# Mutating an antibody against a YbjN domain-containing protein

Our target is a YbjN domain-containing protein: MNNKEIAAELSKLNNIRIVDDNPGYWVILLENFQLHIITDEKANRMRIICPIKDTSDLKKNQLKEAMQAHFHKALDTKYAIYDERIWSVYTHYLKELTAEMFLDAISQVFHGANNFGDSYSSSNLFFSAGDT

We start from this antibody Fv, its heavy (HC) and light (LC) chains each numbered sequentially: VH: DVQLQESGPSLVKPSQTLSLTCSVTGDSITNSRRSWIRKFPGNRLEYMGYVTKSGGTRYNPSLKSRISITRDTSKNQYYLDLNSVTTEDTATYYCANDDDGYWGQGTLVTVSA VL: DIVLTQSPATLSVTPGNSVSLSCRASQSVLAFLHWYQQKSHESPRLLIKYASILESGIPSRFRGRGRGTRFRLSINSVETEDFGMYFCQQDLKTLLTFGGGTKLEIK

Predicted complex (target, then binder):
């Protein structure tokens, strides 16, 4: 994709409030989460970042659980700490990104943020712990 | 409707502790971070610190040795204590839920001998 | 610490004219920059969140733009109720900081 194609895909979404529609940086509201979509066409990179909470609000095992989630549940997203906050993060090459992958990335970042402290899942799917 | 109200003394002597209360109505103080912000003469704003949803604190490093922010969730109140004040601490003090853009009316505190 | 530099310090304008206020960050804050208005003897009022999100009840003549280190607040056709102080604030780094402010006054 390029910046024009990203803007076009965002403009089609009915359940998302697009707040900033500048090439290379978009801010979207999805429920109570703000997703920041950042591209660099020269570097061929796209990122979606979403702040979750202050690290002082973390319970004892949540960082370990977040790290464990990266193996099966986070899919293409990661949890990351930056400046005493925890974030849901997605990165991908921009040119190789398809519209379908881009929309899925938005969904994954949102679900990862929303499910932090619970399932830690980036999708609607749950894998049973006894289903190994 | 959400309201924040600062209360406390308007005059504090140098070397004393400035103590302020923020009373919150229409929202639980555990739903968002709760901040203290001050405005000096000459319109400069300074972010003093906040208490998080779970009760953790973050302080401005310039105030770190003098500041304490606490809360009482049963009263839906949170507090500012600023130790060892000087005349340079004269300011209007605001409590705020700055995530949602709700601020108290502000209280002027003068530090004078 | 992230330093926010606002310019000009004072902006004199005749009502009906348009203005643009500047905020520059010492390092990138992405889009984590907010704009406040403060009128005399009032509390700060949040106008714009995350560089360009207009808050509920804020007139559409206000527009925010920018990202990274350079941000602007525009007011199209300034009205008499718009005079006062304007502050930018960053919310990316833990030490939240304010700009020094721009005073918007009648010419």
């Amino acid at each position: 994709m390029n910046n024009k194609e990203i803007a076009a895909e965002l403009s089609k979404l009915n359940n998302i409030r697009i707040v900033d529609d500048n090439p290379g940086y978009w801010v979207i509201l999805l429920e109570n989460f703000q997703l920041h979509i950042i591209t660099d066409e020269k570097a061929n990179r796209m990122r979606i970042i979403c702040p979750i909470k202050d690290t002082s609000d973390l319970k004892k095992n949540q960082l370990k659980e977040a790290m464990q989630a990266h193996f099966h549940k986070a899919l293409d997203t990661k949890y990351a700490i930056y400046d005493e906050r925890i974030w849901s993060v997605y990165t991908h090459y921009l040119k190789e990104l398809t519209a379908e992958m881009f929309l899925d990335a938005i969904s994954q970042v949102f679900h990862g943020a929303n499910n932090f402290g619970d399932s830690y899942s980036s999708s609607n799917l749950f894998f049973s712990a006894g289903d190994t | 409707d959400v309201q924040l109200q600062e209360s406390g003394p308007s005059l504090v002597k140098p070397s004393q502790t400035l103590s302020l209360t923020c009373s919150v109505t229409g929202d639980s103080i555990t739903n968002s971070r709760r901040s203290w912000i001050r405005k000096f003469p000459g319109n400069r704003l300074e972010y003093m610190g906040y208490v998080t949803k779970s009760g953790g604190t973050r302080y401005n490093p310039s105030l770190k040795s003098r500041i304490s922010i606490t809360r009482d969730t049963s009263k839906n109140q949170y507090y500012l204590d600023l130790n060892s004040v000087t005349t340079e601490d004269t300011a209007t003090y605001y409590c705020a839920n700055d995530d949602d853009g709700y601020w108290g009316q502000g209280t002027l505190v003068t530090v004078s001998a | 610490d992230i330093v926010l530099t606002q310019s000009p310090a004072t902006l004199s304008v005749t009502p009906g004219n348009s203005v643009s206020l500047s905020c520059r960050a010492s390092q990138s804050v992405l889009a984590f920059l907010h704009w406040y208005q403060q009128k005399s003897h009032e509390s700060p009022r949040l106008l714009i969140k995350y560089a360009s999100i207009l808050e509920s009840g804020i007139p559409s003549r206000f527009r925010g733009r920018g990202r990274g280190t350079r941000f602007r607040l525009s007011i199209n056709s300034v009205e008499t109720e718009d005079f006062g102080m304007y502050f930018c604030q960053q919310d990316l780094k833990t030490l939240l900081t304010f700009g020094g402010g721009t005073k918007l006054e009648i010419k």

Every structure and binding change here is a computer prediction, not a measurement.

## 1. LC Ala31Phe/Ile53Phe

With LC Ala31Phe/Ile53Phe on the binder, predicted affinity falls far below that of the starting design. Originally, LC Ala31 rests against target Tyr25 and hydrogen-bonds to it through the backbone, while LC Ile53 covers target Val19, Val27 and Leu29. The mutant cannot be placed reliably, perhaps because the rings need more room.

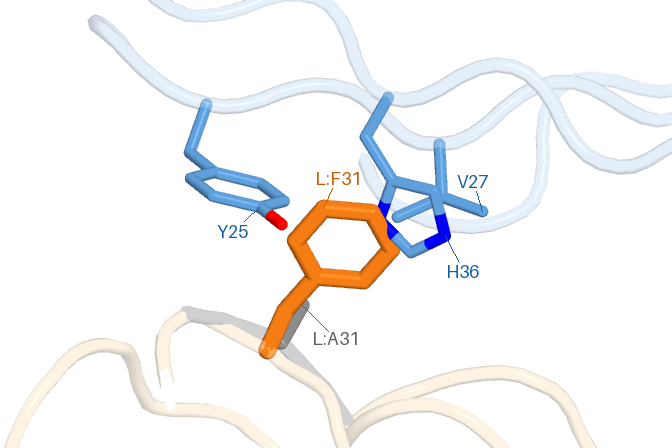
LC Ala31Phe overlaid on the earlier pose near target Tyr25, Val27 and His36, with the old side chain gray, the new orange and the target blue. Here and below, any dashes link polar atoms that lie close in one sampled model; the text counts only contacts that most of the models share.

## 2. HC Ser54Gly/LC Tyr50Gly

As long as it carries HC Ser54Gly/LC Tyr50Gly, the binder is expected to underperform the starting design. HC Ser54 hydrogen-bonds to target Ser56 and Asp57, and LC Tyr50 lies across target Val27, Gln34 and His36. No dependable pose emerges with the glycines, which remove both side chains and may loosen the loops.

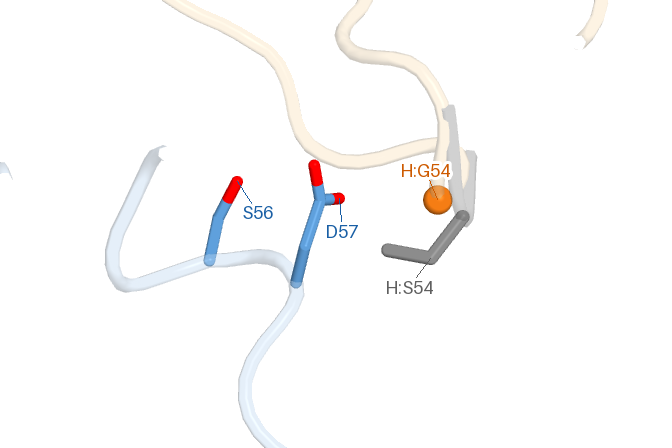
HC Ser54Gly beside target Ser56 and Asp57.

## 3. LC Asp91Ser

The effect of LC Asp91Ser on predicted binding is a large improvement over the start. This CDR-L3 position gives up a salt bridge to target Arg85 but keeps its backbone hydrogen bond there.

Why might that help? Look at the neighbors. The LC Leu92 backbone now bonds to target Arg85, LC Lys93 forms a salt bridge with target Asp83, and HC Arg33 no longer sits near the like-charged Arg85. The loop may settle better, outweighing lost contacts with target Ser56 and Ile38. We carry the serine forward.

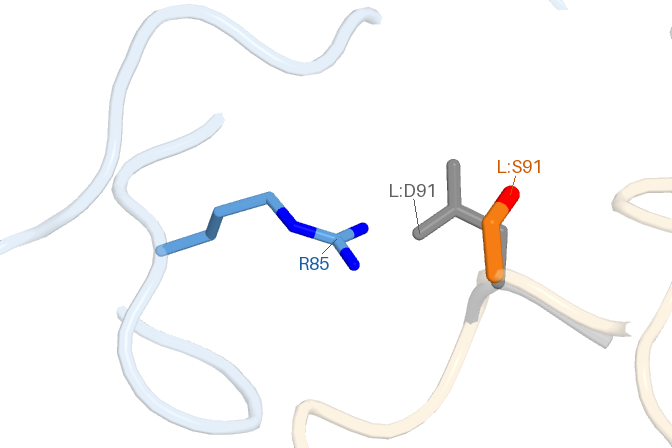
LC Asp91Ser beside target Arg85.

## 4. HC Ser54Arg/LC Tyr50Thr

Put HC Ser54Arg/LC Tyr50Thr on the binder, and predicted affinity rises above the best design so far. In CDR-H2, HC Arg54 still hydrogen-bonds to target Asp57 and now reaches target Lys59, despite their shared positive charge. In CDR-L2, LC Thr50 keeps the bond to target Gln34 but releases Val27 and His36. Either mutation could be responsible, and both stay.

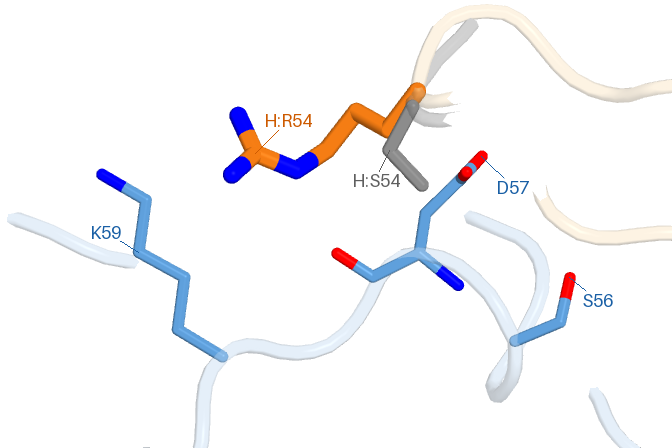
HC Ser54Arg with target Ser56, Asp57 and Lys59.

## 5. LC Leu30Arg/Lys93Leu

With LC Leu30Arg/Lys93Leu included, the binder is predicted to trail the best design so far by a wide margin. LC Leu30 normally leans on target Tyr25, and LC Lys93 pairs with target Asp83. We get no trustworthy structure, but adding charge at a hydrophobic contact and removing it from a salt bridge could both hurt.

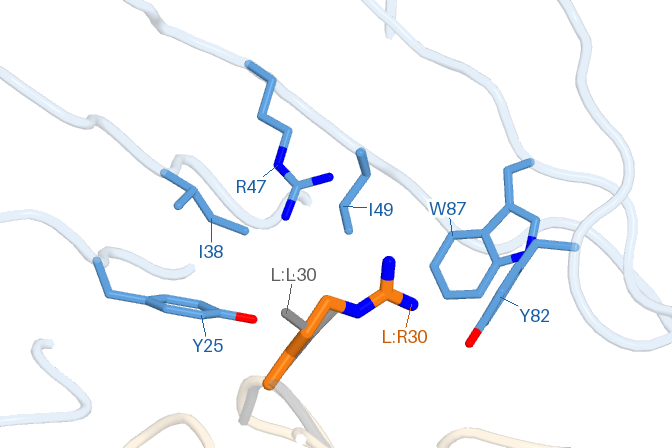
LC Leu30Arg overlaid on the earlier pose near target Tyr25, Ile38 and Arg47.

## 6. HC Arg54Glu/LC Ala31Thr

The modelled effect of HC Arg54Glu/LC Ala31Thr is much weaker binding than the best design so far. The pose is uncertain, so we reason from the old contacts. Glutamate may repel target Asp57, which HC Arg54 bonds to, and branched threonine may crowd target Val19 and Tyr25, where LC Ala31 nestles.

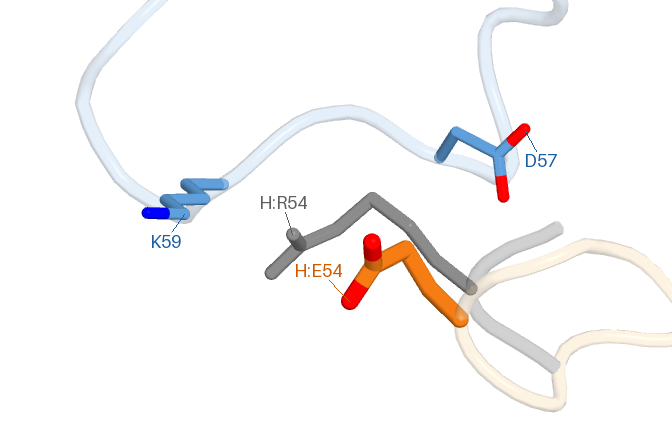
HC Arg54Glu overlaid on the earlier pose near target Asp57 and Lys59.

## 7. HC Arg54Lys/LC Leu30Phe

Introduce HC Arg54Lys/LC Leu30Phe, and computed affinity drops relative to the best design so far. HC Lys54 stays positive but loses a hydrogen bond to target Asp57 and the contact with Lys59. LC Phe30 extends beyond target Tyr25 to Ile38 and Ile49. Notice that extra hydrophobic contact does not guarantee a gain, though we cannot separate these mutations.

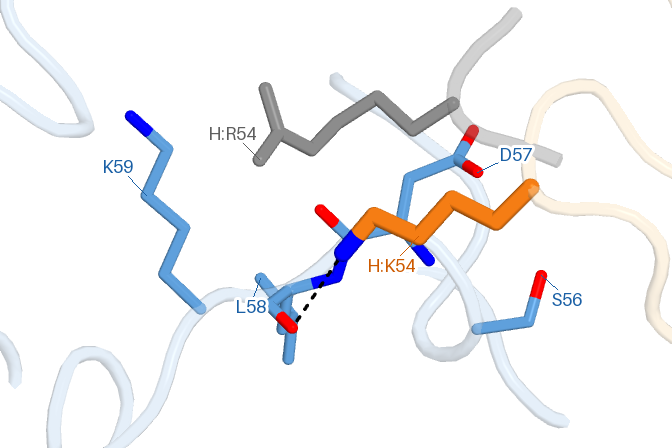
HC Arg54Lys with target Ser56, Asp57, Leu58 and Lys59.

## 8. LC Ala31Trp/Ala51Tyr

While it carries LC Ala31Trp/Ala51Tyr, the binder is expected to fall far short of the best design so far. LC Ala31 fits against target Val19 and Tyr25, whereas LC Ala51 only grazes that valine. Large aromatics plausibly overfill the space, and no convincing complex emerges.

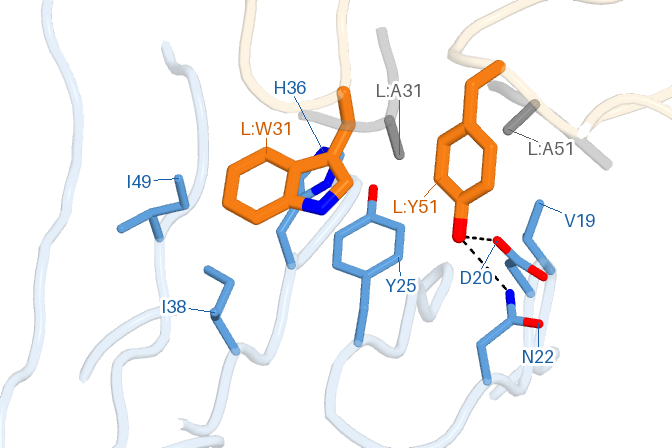
LC Ala31Trp/Ala51Tyr near target Val19, Asp20, Tyr25 and His36.

## 9. LC Ala31Val

The effect of LC Ala31Val is sharply reduced predicted binding compared with the best design so far. Here position 31 changes alone, and even modest growth leaves no reliable pose. The likely reading is that target Val19 and Tyr25 allow little room, which also fits the phenylalanine, threonine and tryptophan mutants.

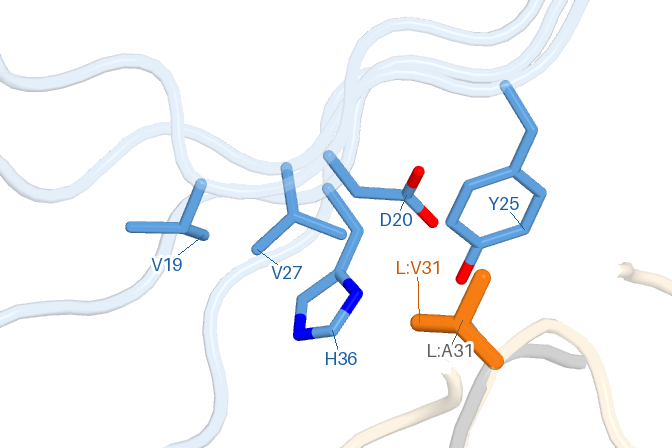
LC Ala31Val near target Val19, Tyr25 and Val27.

## 10. LC Ser52Asn/Leu92Tyr

With LC Ser52Asn/Leu92Tyr on the binder, predicted affinity lands far below the best design so far. LC Asn52 shifts serine's hydrogen bond from the backbone of target Ile18 to that of Val19. LC Tyr92 keeps target Tyr82 and Arg85 but loses leucine's contact with Trp87. LC Ala31 and Ile53 also part from target Val19 and Arg17, respectively, so poorer packing may explain the loss.

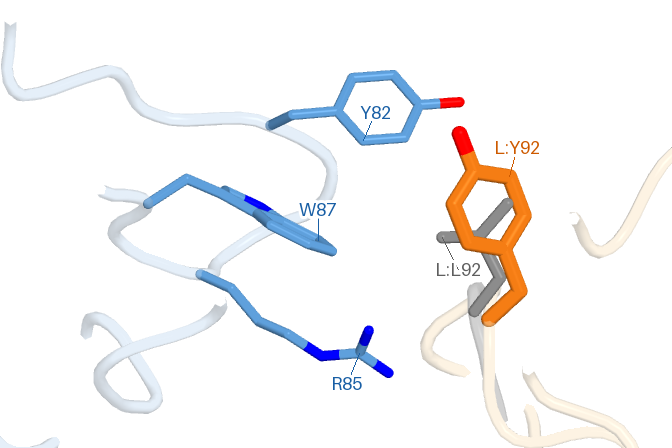
LC Leu92Tyr with target Tyr82, Arg85 and Trp87.

## 11. LC Leu30Ile/Ile53Leu

As long as LC Leu30Ile/Ile53Leu is present, the binder is predicted to lag far behind the best design so far. Beforehand, LC Leu30 meets target Tyr25, and LC Ile53 meets target Arg17 and Leu29. Only the branching changes, yet the mutant has no clear placement. That suggests shape matters at one or both sites.

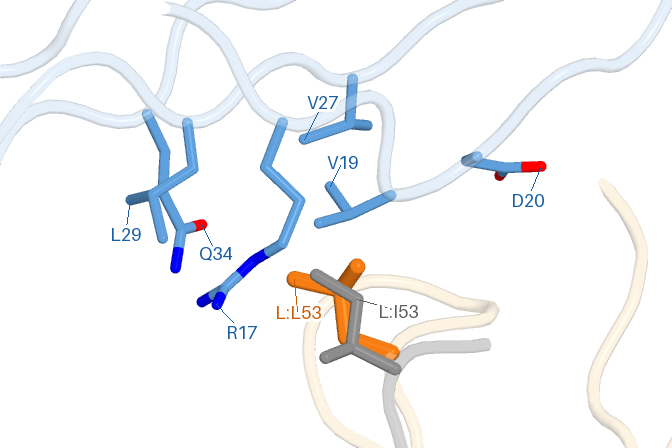
LC Ile53Leu near target Arg17, Val19, Val27 and Leu29.

## 12. LC Thr50Tyr/Ser52Ala

The computed effect of LC Thr50Tyr/Ser52Ala is weaker engagement than the best design so far. LC Tyr50 keeps target Gln34 and regains His36. LC Ala52 loses the bond to target Ile18 and moves from Val19 to Asp20, while LC Arg65 leaves target Asp20 and Asp21. Perhaps the returning ring displaces this edge of the interface.

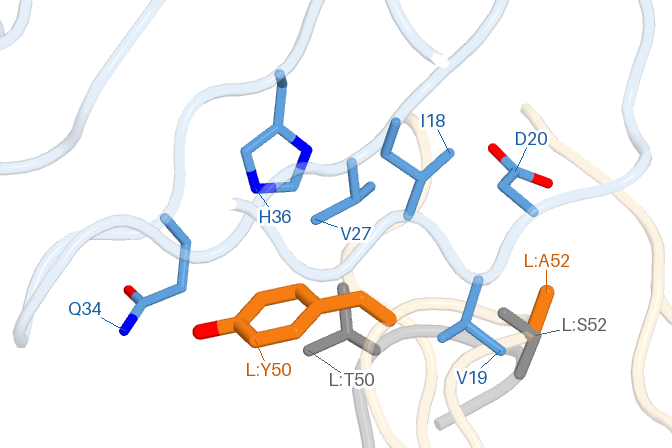
LC Thr50Tyr/Ser52Ala near target Ile18, Asp20, Gln34 and His36.

## 13. LC Leu30Ile/Ser52Asp

Add LC Leu30Ile/Ser52Asp, and predicted affinity falls steeply from the best design so far. Without a credible pose, we can only infer why. Isoleucine may fit target Tyr25 less well than leucine. And where LC Ser52 bonds to the target's Ile18 backbone, aspartate would bring negative charge near target Asp20.

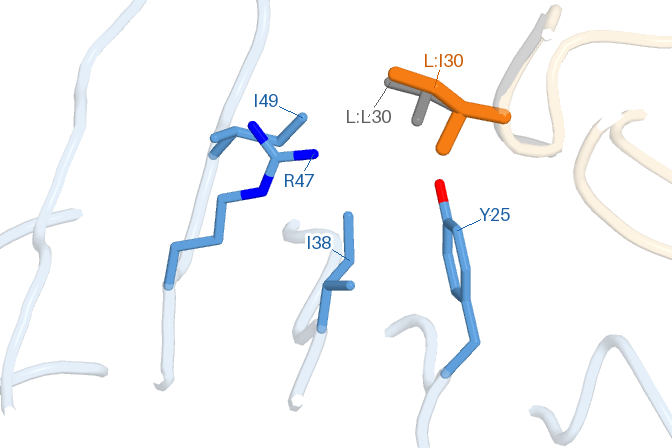
LC Leu30Ile overlaid on the earlier pose near target Tyr25, Ile38, Arg47 and Ile49.

## 14. HC Gly56Asn/LC Ser52Ala

With HC Gly56Asn/LC Ser52Ala included, the binder is expected to outbind the best design so far. HC Gly56 hardly reaches target Ser56, but asparagine rests against it and hydrogen-bonds to its backbone. LC Ala52 gives up the bond to target Ile18 yet stays on Val19, joined by LC Arg65. Since that alanine also appears in a losing mutant, asparagine is the tempting explanation, but neither is tested alone. We keep both.

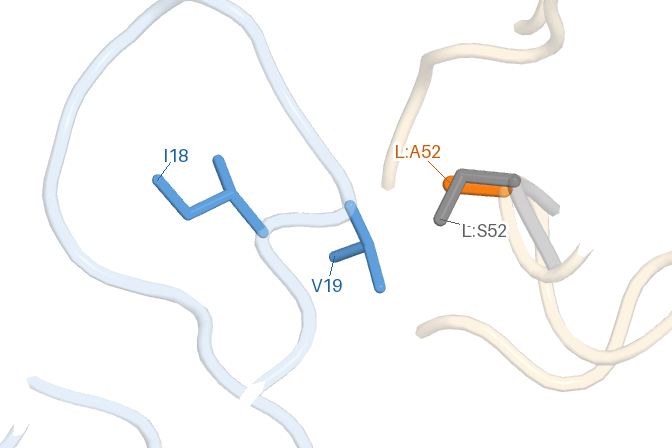
LC Ser52Ala beside target Ile18 and Val19.

## What this target wants

The best design overall carries HC Ser54Arg/Gly56Asn and LC Tyr50Thr/Ser52Ala/Asp91Ser, and is predicted to bind far better than the start: VH: DVQLQESGPSLVKPSQTLSLTCSVTGDSITNSRRSWIRKFPGNRLEYMGYVTKRGNTRYNPSLKSRISITRDTSKNQYYLDLNSVTTEDTATYYCANDDDGYWGQGTLVTVSA VL: DIVLTQSPATLSVTPGNSVSLSCRASQSVLAFLHWYQQKSHESPRLLIKTAAILESGIPSRFRGRGRGTRFRLSINSVETEDFGMYFCQQSLKTLLTFGGGTKLEIK

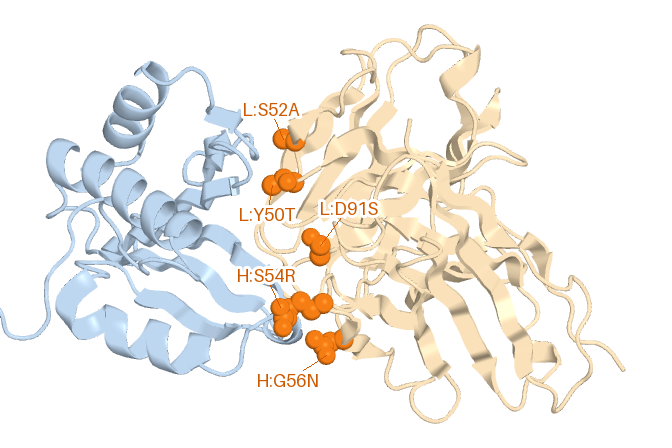
The final complex, with the target pale blue, the binder pale orange and the changed side chains as orange spheres.

So what should we take away? Along the target's strands, the predictions favor a snug light chain: alanine at LC 31 against target Val19 and Tyr25, with LC Leu30 and Ile53 keeping their hydrophobic shapes. LC Phe32, never varied, lies on target His36 and Trp87, and compact LC Thr50 bonds to target Gln34.

In CDR-L3, they favor neutral serine over aspartate at LC 91, the only gain traced to a single mutation. Backbone hydrogen bonds hold target Arg85, and LC Leu92 spans target Tyr82 and Trp87. In CDR-H2, they favor polar residues, HC Arg54 and Asn56, that bond to the backbone at target Asp57 and Ser56, though each arrives with a partner mutation.

Above all, the predictions discourage enlarging LC Ala31. Less certainly, because the mutations come in pairs, they discourage reshaping LC Leu30, Ile53 or Leu92, and placing acidic side chains at HC 54 or LC 52, near the target's aspartates.